Scientist: What surface does this nanobody cover on its target, a bacterial peptidyl-prolyl cis-trans isomerase?

Target sequence: MSLRKTSFWLITLTLAAAIVAADDNPVVVVETNFGNIRIELLPSSSPISVANFLEYVKDGFYEGTIFHRVVKGTMIQGGGFTPGLQQKKAREPIKNEARNRVKNRKGTVAMARTSGINTATAQFFINTGDNREFDHKSMDLRKFGYTVFGKVIEGMDVVELIENIKTTKRNGMRNVPSVHVVIMTVRLVD

Starting binder: QWQLVESGGGLVQAGGSLRLSCTASGFTLSIAFVGWYRQTAGNEREWVAFINSRGKTVYADSVKGRFTISRDNAKNTVYLQMNSLKPEDTAVYYCAAEHVITLKISWGQGTPVTVSS

Predicted complex (target, then binder):
């Protein structure tokens, strides 16, 4: 008679409970004055970038920012400037995750940055074309690429509407939409 | 032909309130995206608030909780209720309407607001 036979059943129960905890990717809705854009975030591929983006969402940082840069056939970029083209003060930069395997293709969402590899903060862009030049090619500064951290799952028609707004030069900035495209809110969907 | 006319500016003591109005003529505000801006001498215009055609609002951090933008489509008018006014709210206030169909921005001529300490 052995007391050790009962312990095997407890091990199997623990394994089953752990698997059920993994669920769907987070979804945000970017509400603009031109319509809504639903974005599925990719935490398995870009955990640092997704966590960073969700911190800005939680803080309400994106409210009252604009899509300030539109390059037809390439991308729409926003989340850093007010309608007066004042840059909002962002948190510290994050590590670039472009070495993940997610490519910059139409409908993907990526972190904007300056020329430095690890300079992304709040700004993001939505690819409106297949932008292979934005993909990670090498560790070289000019070939490191841009982190994809999400994809549009609904509202690509809104993205394309914004993409086609006439642009102008304003405050020394090129490719500024001639009317404001305001991010009214970004909310996490339950 | 398209005009926006601001009104309701003036002199008020700190802690006081003013209600600005922006009335359109020659076009309909009901489908417009309308904003308030303000400008002090020697500075660029500062964004204050937006309201969309469905009544959704967004505010600059400096005015949240004190200012309320609203619309009355029957009167073709947008309002800015300014409460708990501070001397730093002193500016010329402008409304702007982005017309959805023409994708043009119409600006008012401005209404001055002075908040004395």
């Amino acid at each position: 008679m052995s007391l050790r036979k009962t312990s095997f059943w407890l091990i199997t129960l623990t394994l089953a409970a752990a698997i059920v905890a993994a669920d769907d990717n987070p979804v945000v809705v970017v509400e603009t004055n031109f319509g809504n854009i639903r974005i599925e975030l990719l935490p398995s591929s870009s955990p640092i970038s997704v966590a960073n983006f969700l911190e800005y969402v939680k803080d309400g940082f994106y409210e009252g920012t604009i899509f300030h840069r539109v390059v037809k056939g390439t991308m729409i970029q926003g989340g850093g400037f007010t309608p007066g083209l004042q840059q909002k003060k962002a948190r510290e930069p994050i590590k670039n995750e472009a070495r993940n395997r997610v490519k910059n293709r139409k409908g993907t969402v990526a972190m904007a940055r300056t020329s430095g590899i690890n300079t992304a903060t709040a700004q993001f862009f939505i690819n409106t074309g297949d932008n292979r030049e934005f993909d990670h090619k090498s560790m070289d500064l000019r070939k490191f690429g841009y982190t994809v951290f999400g994809k549009v799952i609904e509202g690509m028609d809104v993205v394309e509407l914004i993409e086609n707004i006439k642009t102008t030069k304003r405050n020394g900035m090129r490719n500024v939409p001639s009317v404001h495209v305001v991010i009214m809110t970004v909310r996490l969907v339950d | 032909q398209w005009q926006l006319v601001e009104s309701g500016g003036g002199l008020v003591q700190a802690g006081g309130s003013l209600r600005l109005s922006c009335t359109a003529s020659g076009f309909t505000l009901s489908i417009a995206f309308v904003g308030w801006y303000r400008q002090t001498a020697g500075n660029e215009r500062e964004w204050v608030a937006f309201i969309n055609s469905r009544g959704k609002t967004v505010y600059a951090d400096s005015v949240k909780g004190r200012f309320t933008i609203s619309r009355d489509n029957a009167k073709n008018t947008v309002y800015l209720q300014m409460n708990s006014l501070k001397p730093e709210d002193t500016a010329v206030y402008y409304c702007a309407a982005e017309h959805v169909i023409t994708l043009k921005i119409s600006w008012g001529q401005g209404t001055p607001v002075t908040v004395s300490s």

Colleague: A patch of strands and loops, where the target's hydrophobic F34, P83, V179, V182 and M184 lie among its polar E31, N33 and H180. The binder meets it with all three CDR loops and some framework. Numbering is sequential along each chain, with no antibody scheme. Every structure and outcome here is computed, not measured.

Scientist: What does F50W+K56P do to complex formation?

Colleague: It is predicted to be strongly disfavoured, so the start remains our reference, the best design so far. In CDR2, F50 rests against target P83, H180 and V182, while K56 forms a salt bridge with target E31. The variant cannot be placed reliably. Tryptophan may crowd the site, and proline removes the charge, but their effects aren't separable.

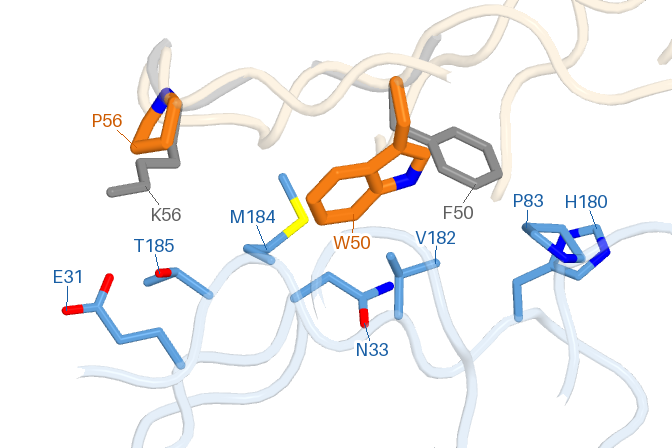
F50W+K56P overlaid on the earlier pose near target E31, P83, H180 and V182, with old side chains gray, new ones orange and target residues blue. Throughout, dashed lines are the polar contacts of just the one model drawn; only those that persist from model to model count as bonds in the text.

Scientist: Does F33L+V100I gain or lose affinity?

Colleague: It gains a great deal of predicted affinity and becomes the reference. In CDR1, leucine keeps phenylalanine's contact with target N33 but gives up V182 and M184. In CDR3, isoleucine reaches target F34, where valine has no steady contact. Binder N52 also picks up target M184, while framework Y37 loses its hydrogen bond to target H180 and W47 leaves target G64. Covering the F34 ring plausibly helps, though either change could be responsible.

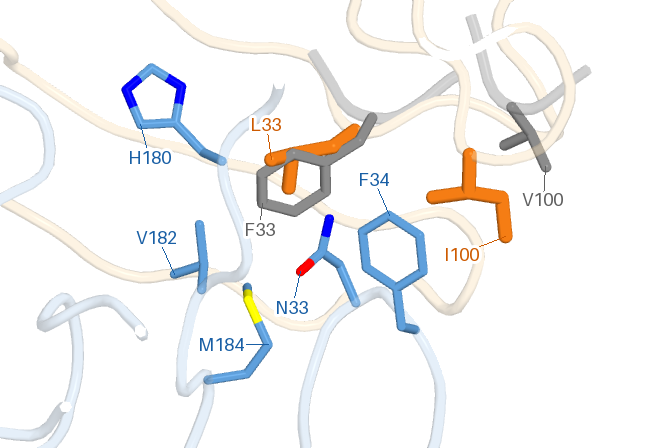
F33L+V100I beside target N33, F34, V182 and M184.

Scientist: Would F50R help or hurt the interaction?

Colleague: Hurt badly, the prediction says, and no dependable pose emerges. Arginine presumably puts a charge against the target's nonpolar P83 and V182, where phenylalanine offers a greasy ring.

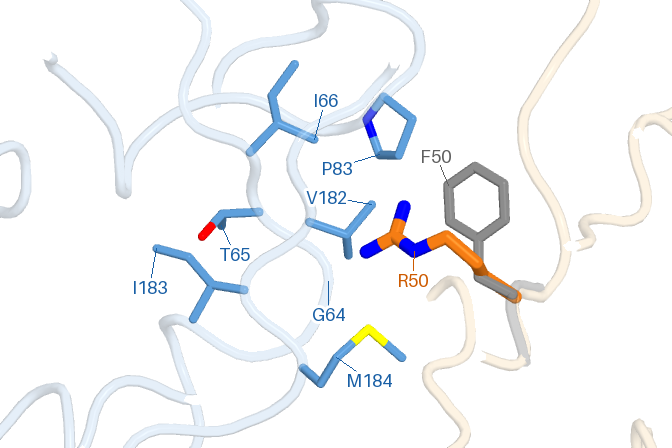
F50R overlaid on the earlier pose near target P83, V182 and M184.

Scientist: Following I100V+L103T, how does the binder compare?

Colleague: It is expected to bind worse than the reference. Valine still touches target F34, but threonine keeps only V179 of leucine's two target partners, losing F34. A shorter, polar side chain probably covers this hydrophobic patch less well.

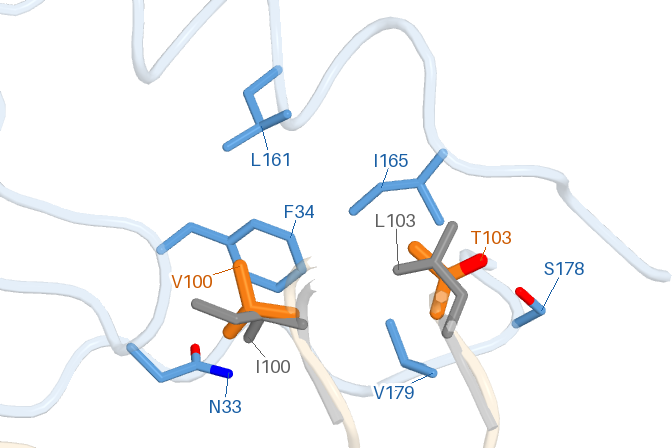
I100V+L103T beside target F34, I165 and V179.

Scientist: Does L33I+V58L leave the target bound more firmly?

Colleague: No, far less firmly in the model, with no trustworthy placement. In the reference, binder L33 meets target N33, and V58 in CDR2 nestles against target E63, G64 and M184. Altered branching at 33 or extra bulk at 58 could spoil the fit.

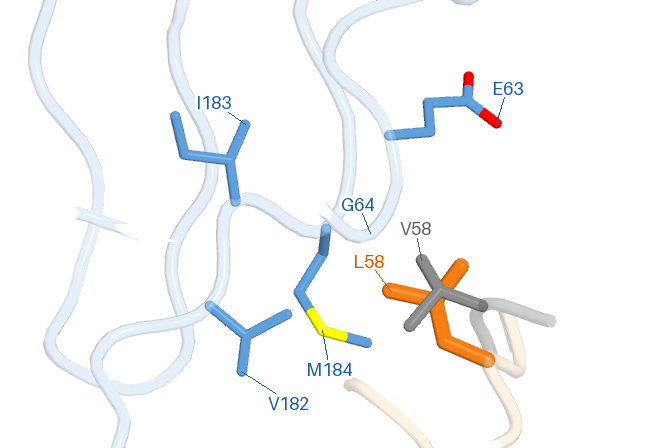
V58L beside target E63, G64 and M184.

Scientist: What's the binding outcome of N52S+I105V?

Colleague: A predicted improvement, and both changes enter the reference. Serine in CDR2 preserves asparagine's contact with target M184, whereas valine in CDR3 only grazes target V179, which isoleucine lies against. Smaller residues may let the loops settle, but the contacts don't explain the gain.

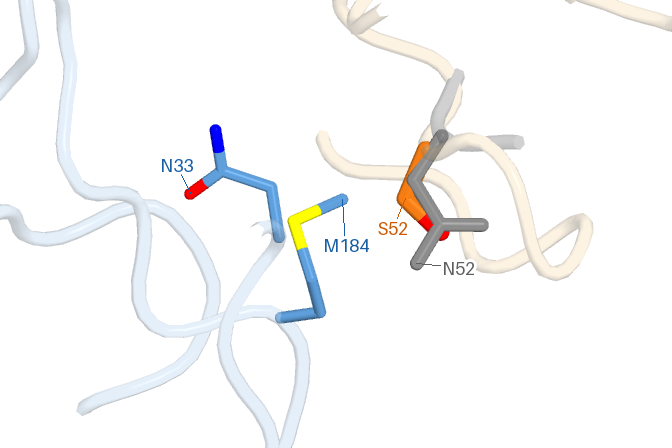
N52S beside target N33 and M184.

Scientist: How does F50D+K56Q affect complex formation?

Colleague: It is predicted to be heavily disfavoured, leaving no reliable pose. Aspartate replaces the ring lying on target P83, H180 and V182 with a small charged group, likely costly to bury. Glutamine removes the positive charge beside target E31. Either could contribute.

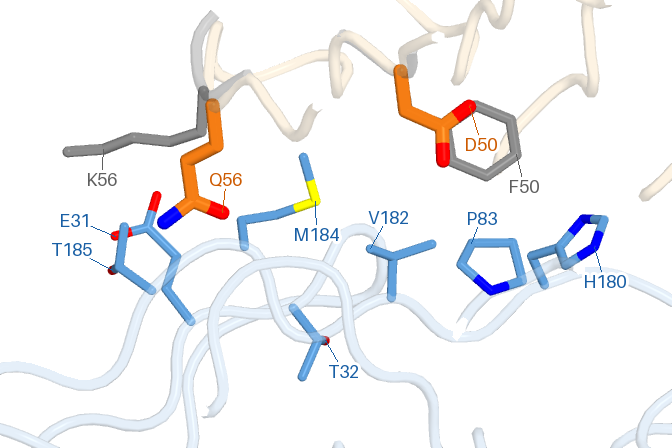
F50D+K56Q overlaid on the earlier pose near target E31, P83, H180 and V182.

Scientist: Is affinity gained or lost with S52G+I100V?

Colleague: Lost, by prediction. Glycine hardly reaches serine's partner, target M184, while valine retains target F34 and adds N33. The missing side chain or a floppier CDR2 may be the cost, though this round doesn't isolate it.

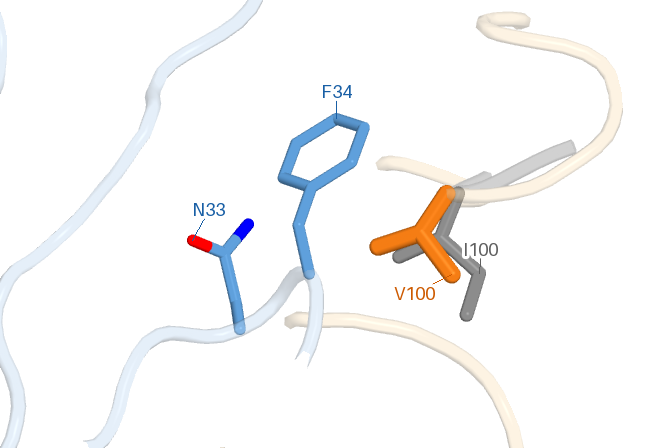
I100V beside target N33 and F34.

Scientist: Would A32N+I100V help or hurt?

Colleague: Neither, really: computed binding is about the same, and the reference stands. Position 32 in CDR1 has no lasting target contact either way, and valine meets target F34 as isoleucine does. Unless the changes cancel, valine is tolerated, which points toward L103T and S52G in the earlier losses.

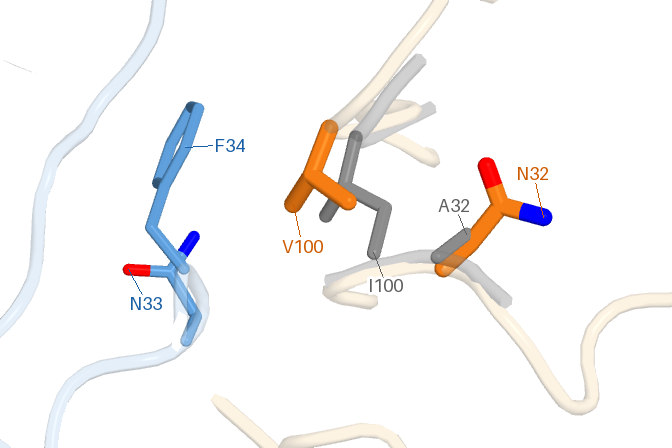
A32N+I100V with target N33 and F34.

Scientist: How does the binder compare after L33P?

Colleague: It is predicted to bind far worse than the reference, and its placement is uncertain. Leucine leans on target N33. Proline restricts the backbone and lacks an amide hydrogen, so it may distort CDR1.

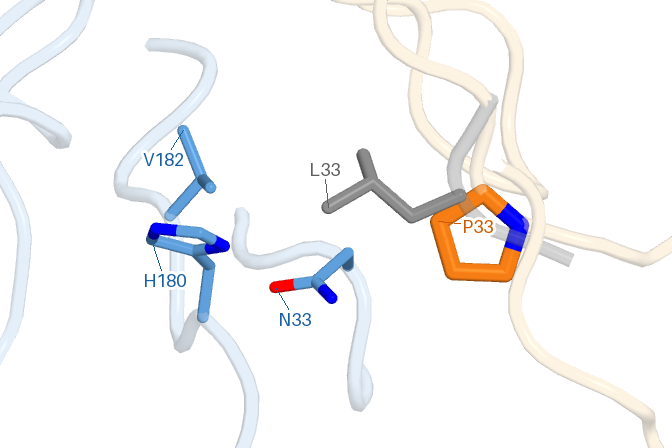
L33P overlaid on the earlier pose near target N33, H180 and V182.

Scientist: I'm curious whether E98Q holds the target more firmly.

Colleague: No, less firmly, as modelled. This CDR3 glutamate hydrogen-bonds to both the backbone and side chain of target H180. Glutamine keeps the backbone bond and touches target V179, but loses the side-chain bond. A carboxylate seems the better partner for that histidine, even though binder Y37 regains its own bond to it.

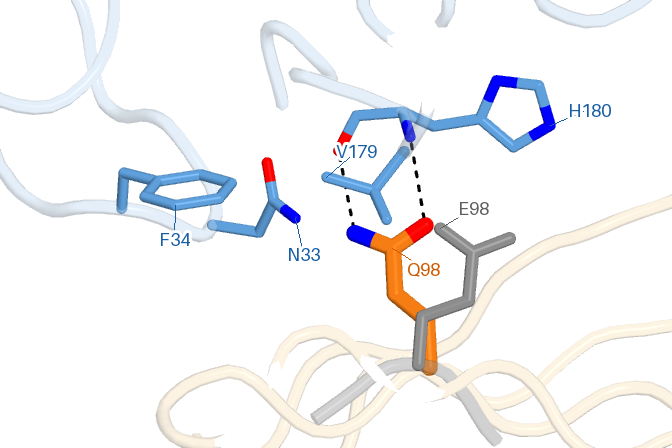
E98Q beside target V179 and H180.

Scientist: What's the outcome of T57I?

Colleague: A reduction in predicted binding. This CDR2 threonine only brushes target M184, and isoleucine makes no persistent contact, so the contacts offer little explanation.

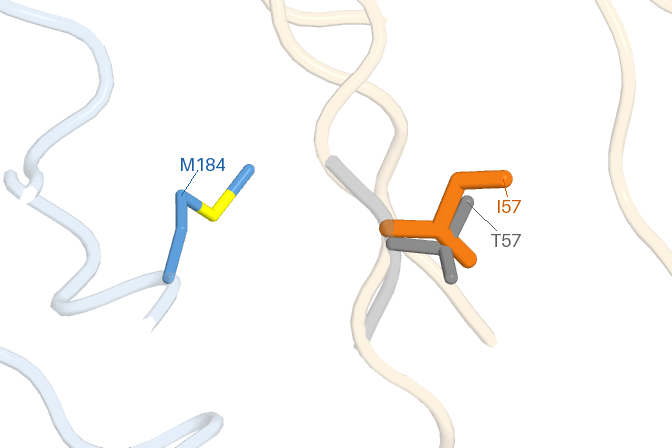
T57I with target M184.

Scientist: What does I31N mean for complex formation?

Colleague: It is predicted to be favoured, making this the new reference. Neither residue at this CDR1 position steadily touches the target, so contacts don't account for it. A polar side chain may simply suit a spot facing water.

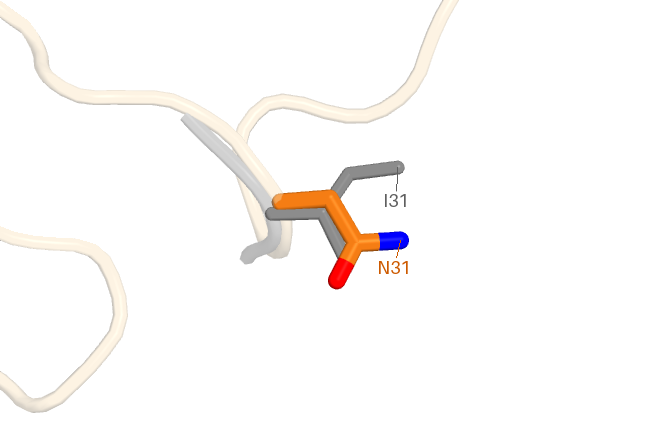
I31N, with no target residue close enough to draw.

Scientist: Does L33V+L103M gain or lose affinity?

Colleague: Its computed affinity falls sharply. Valine still meets target N33, while methionine keeps target F34 and I165 but loses leucine's contact with V179. New contacts from binder Y37 to target H180 and binder V105 to target V179 don't compensate. Leucine's shape may matter at either changed position.

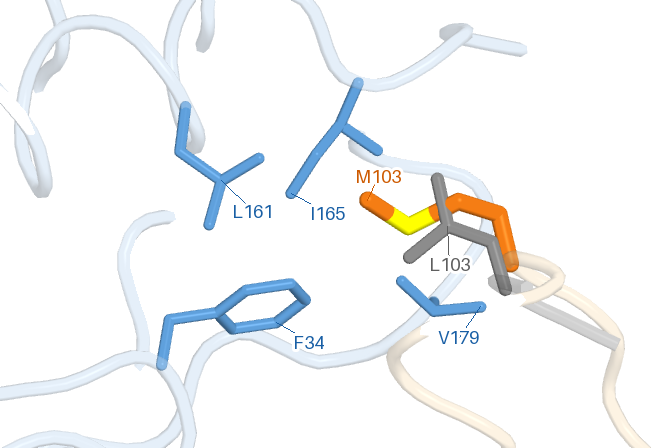
L103M beside target F34, I165 and V179.

Scientist: Would E98H help or hurt?

Colleague: It is predicted to hurt greatly. Histidine stays against target V179 and H180 and keeps the backbone hydrogen bond, but loses the bond to the H180 side chain. Glutamine shares that loss, so the larger penalty may reflect the ring's bulk.

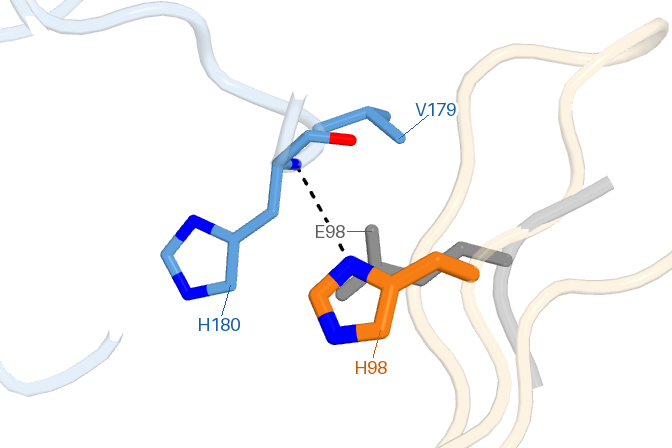
E98H beside target V179 and H180.

Scientist: Which design comes out best overall?

Colleague: The one carrying I31N+F33L+N52S+V100I+I105V. It is predicted to bind far better than the start, with a confidently modelled interface.

Its sequence: QWQLVESGGGLVQAGGSLRLSCTASGFTLSNALVGWYRQTAGNEREWVAFISSRGKTVYADSVKGRFTISRDNAKNTVYLQMNSLKPEDTAVYYCAAEHIITLKVSWGQGTPVTVSS

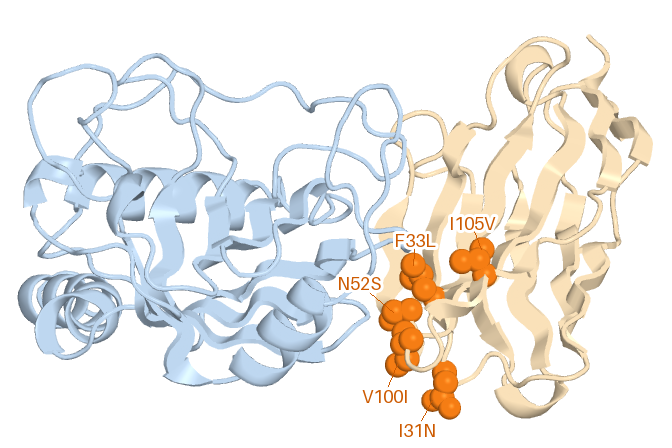
The whole final complex, target pale blue and binder pale orange, with side chains that differ from the start as orange spheres.

Scientist: So what does this target want from a binder?

Colleague: The predictions favour hydrophobic cover with well-placed charges. Binder F50 lies over target P83, H180 and V182, with framework W47 also on P83. Binder L103 covers target F34, I165 and V179, joined on F34 by isoleucine, or apparently valine, at 100. Binder E98 hydrogen-bonds to target H180, and binder K56 pairs with target E31, though that lysine is never changed alone. Around target N33 and M184, the favoured binder has leucine at 33 and compact S52 and V58. With little or no target contact, it has N31, T57 and V105.

In the binder, the predictions argue against arginine at 50, proline at 33, isoleucine at 57, and glutamine or histidine at 98. Paired changes cast less certain doubt on tryptophan or aspartate at 50, isoleucine or valine at 33, glycine at 52, leucine at 58, and replacing K56 or L103.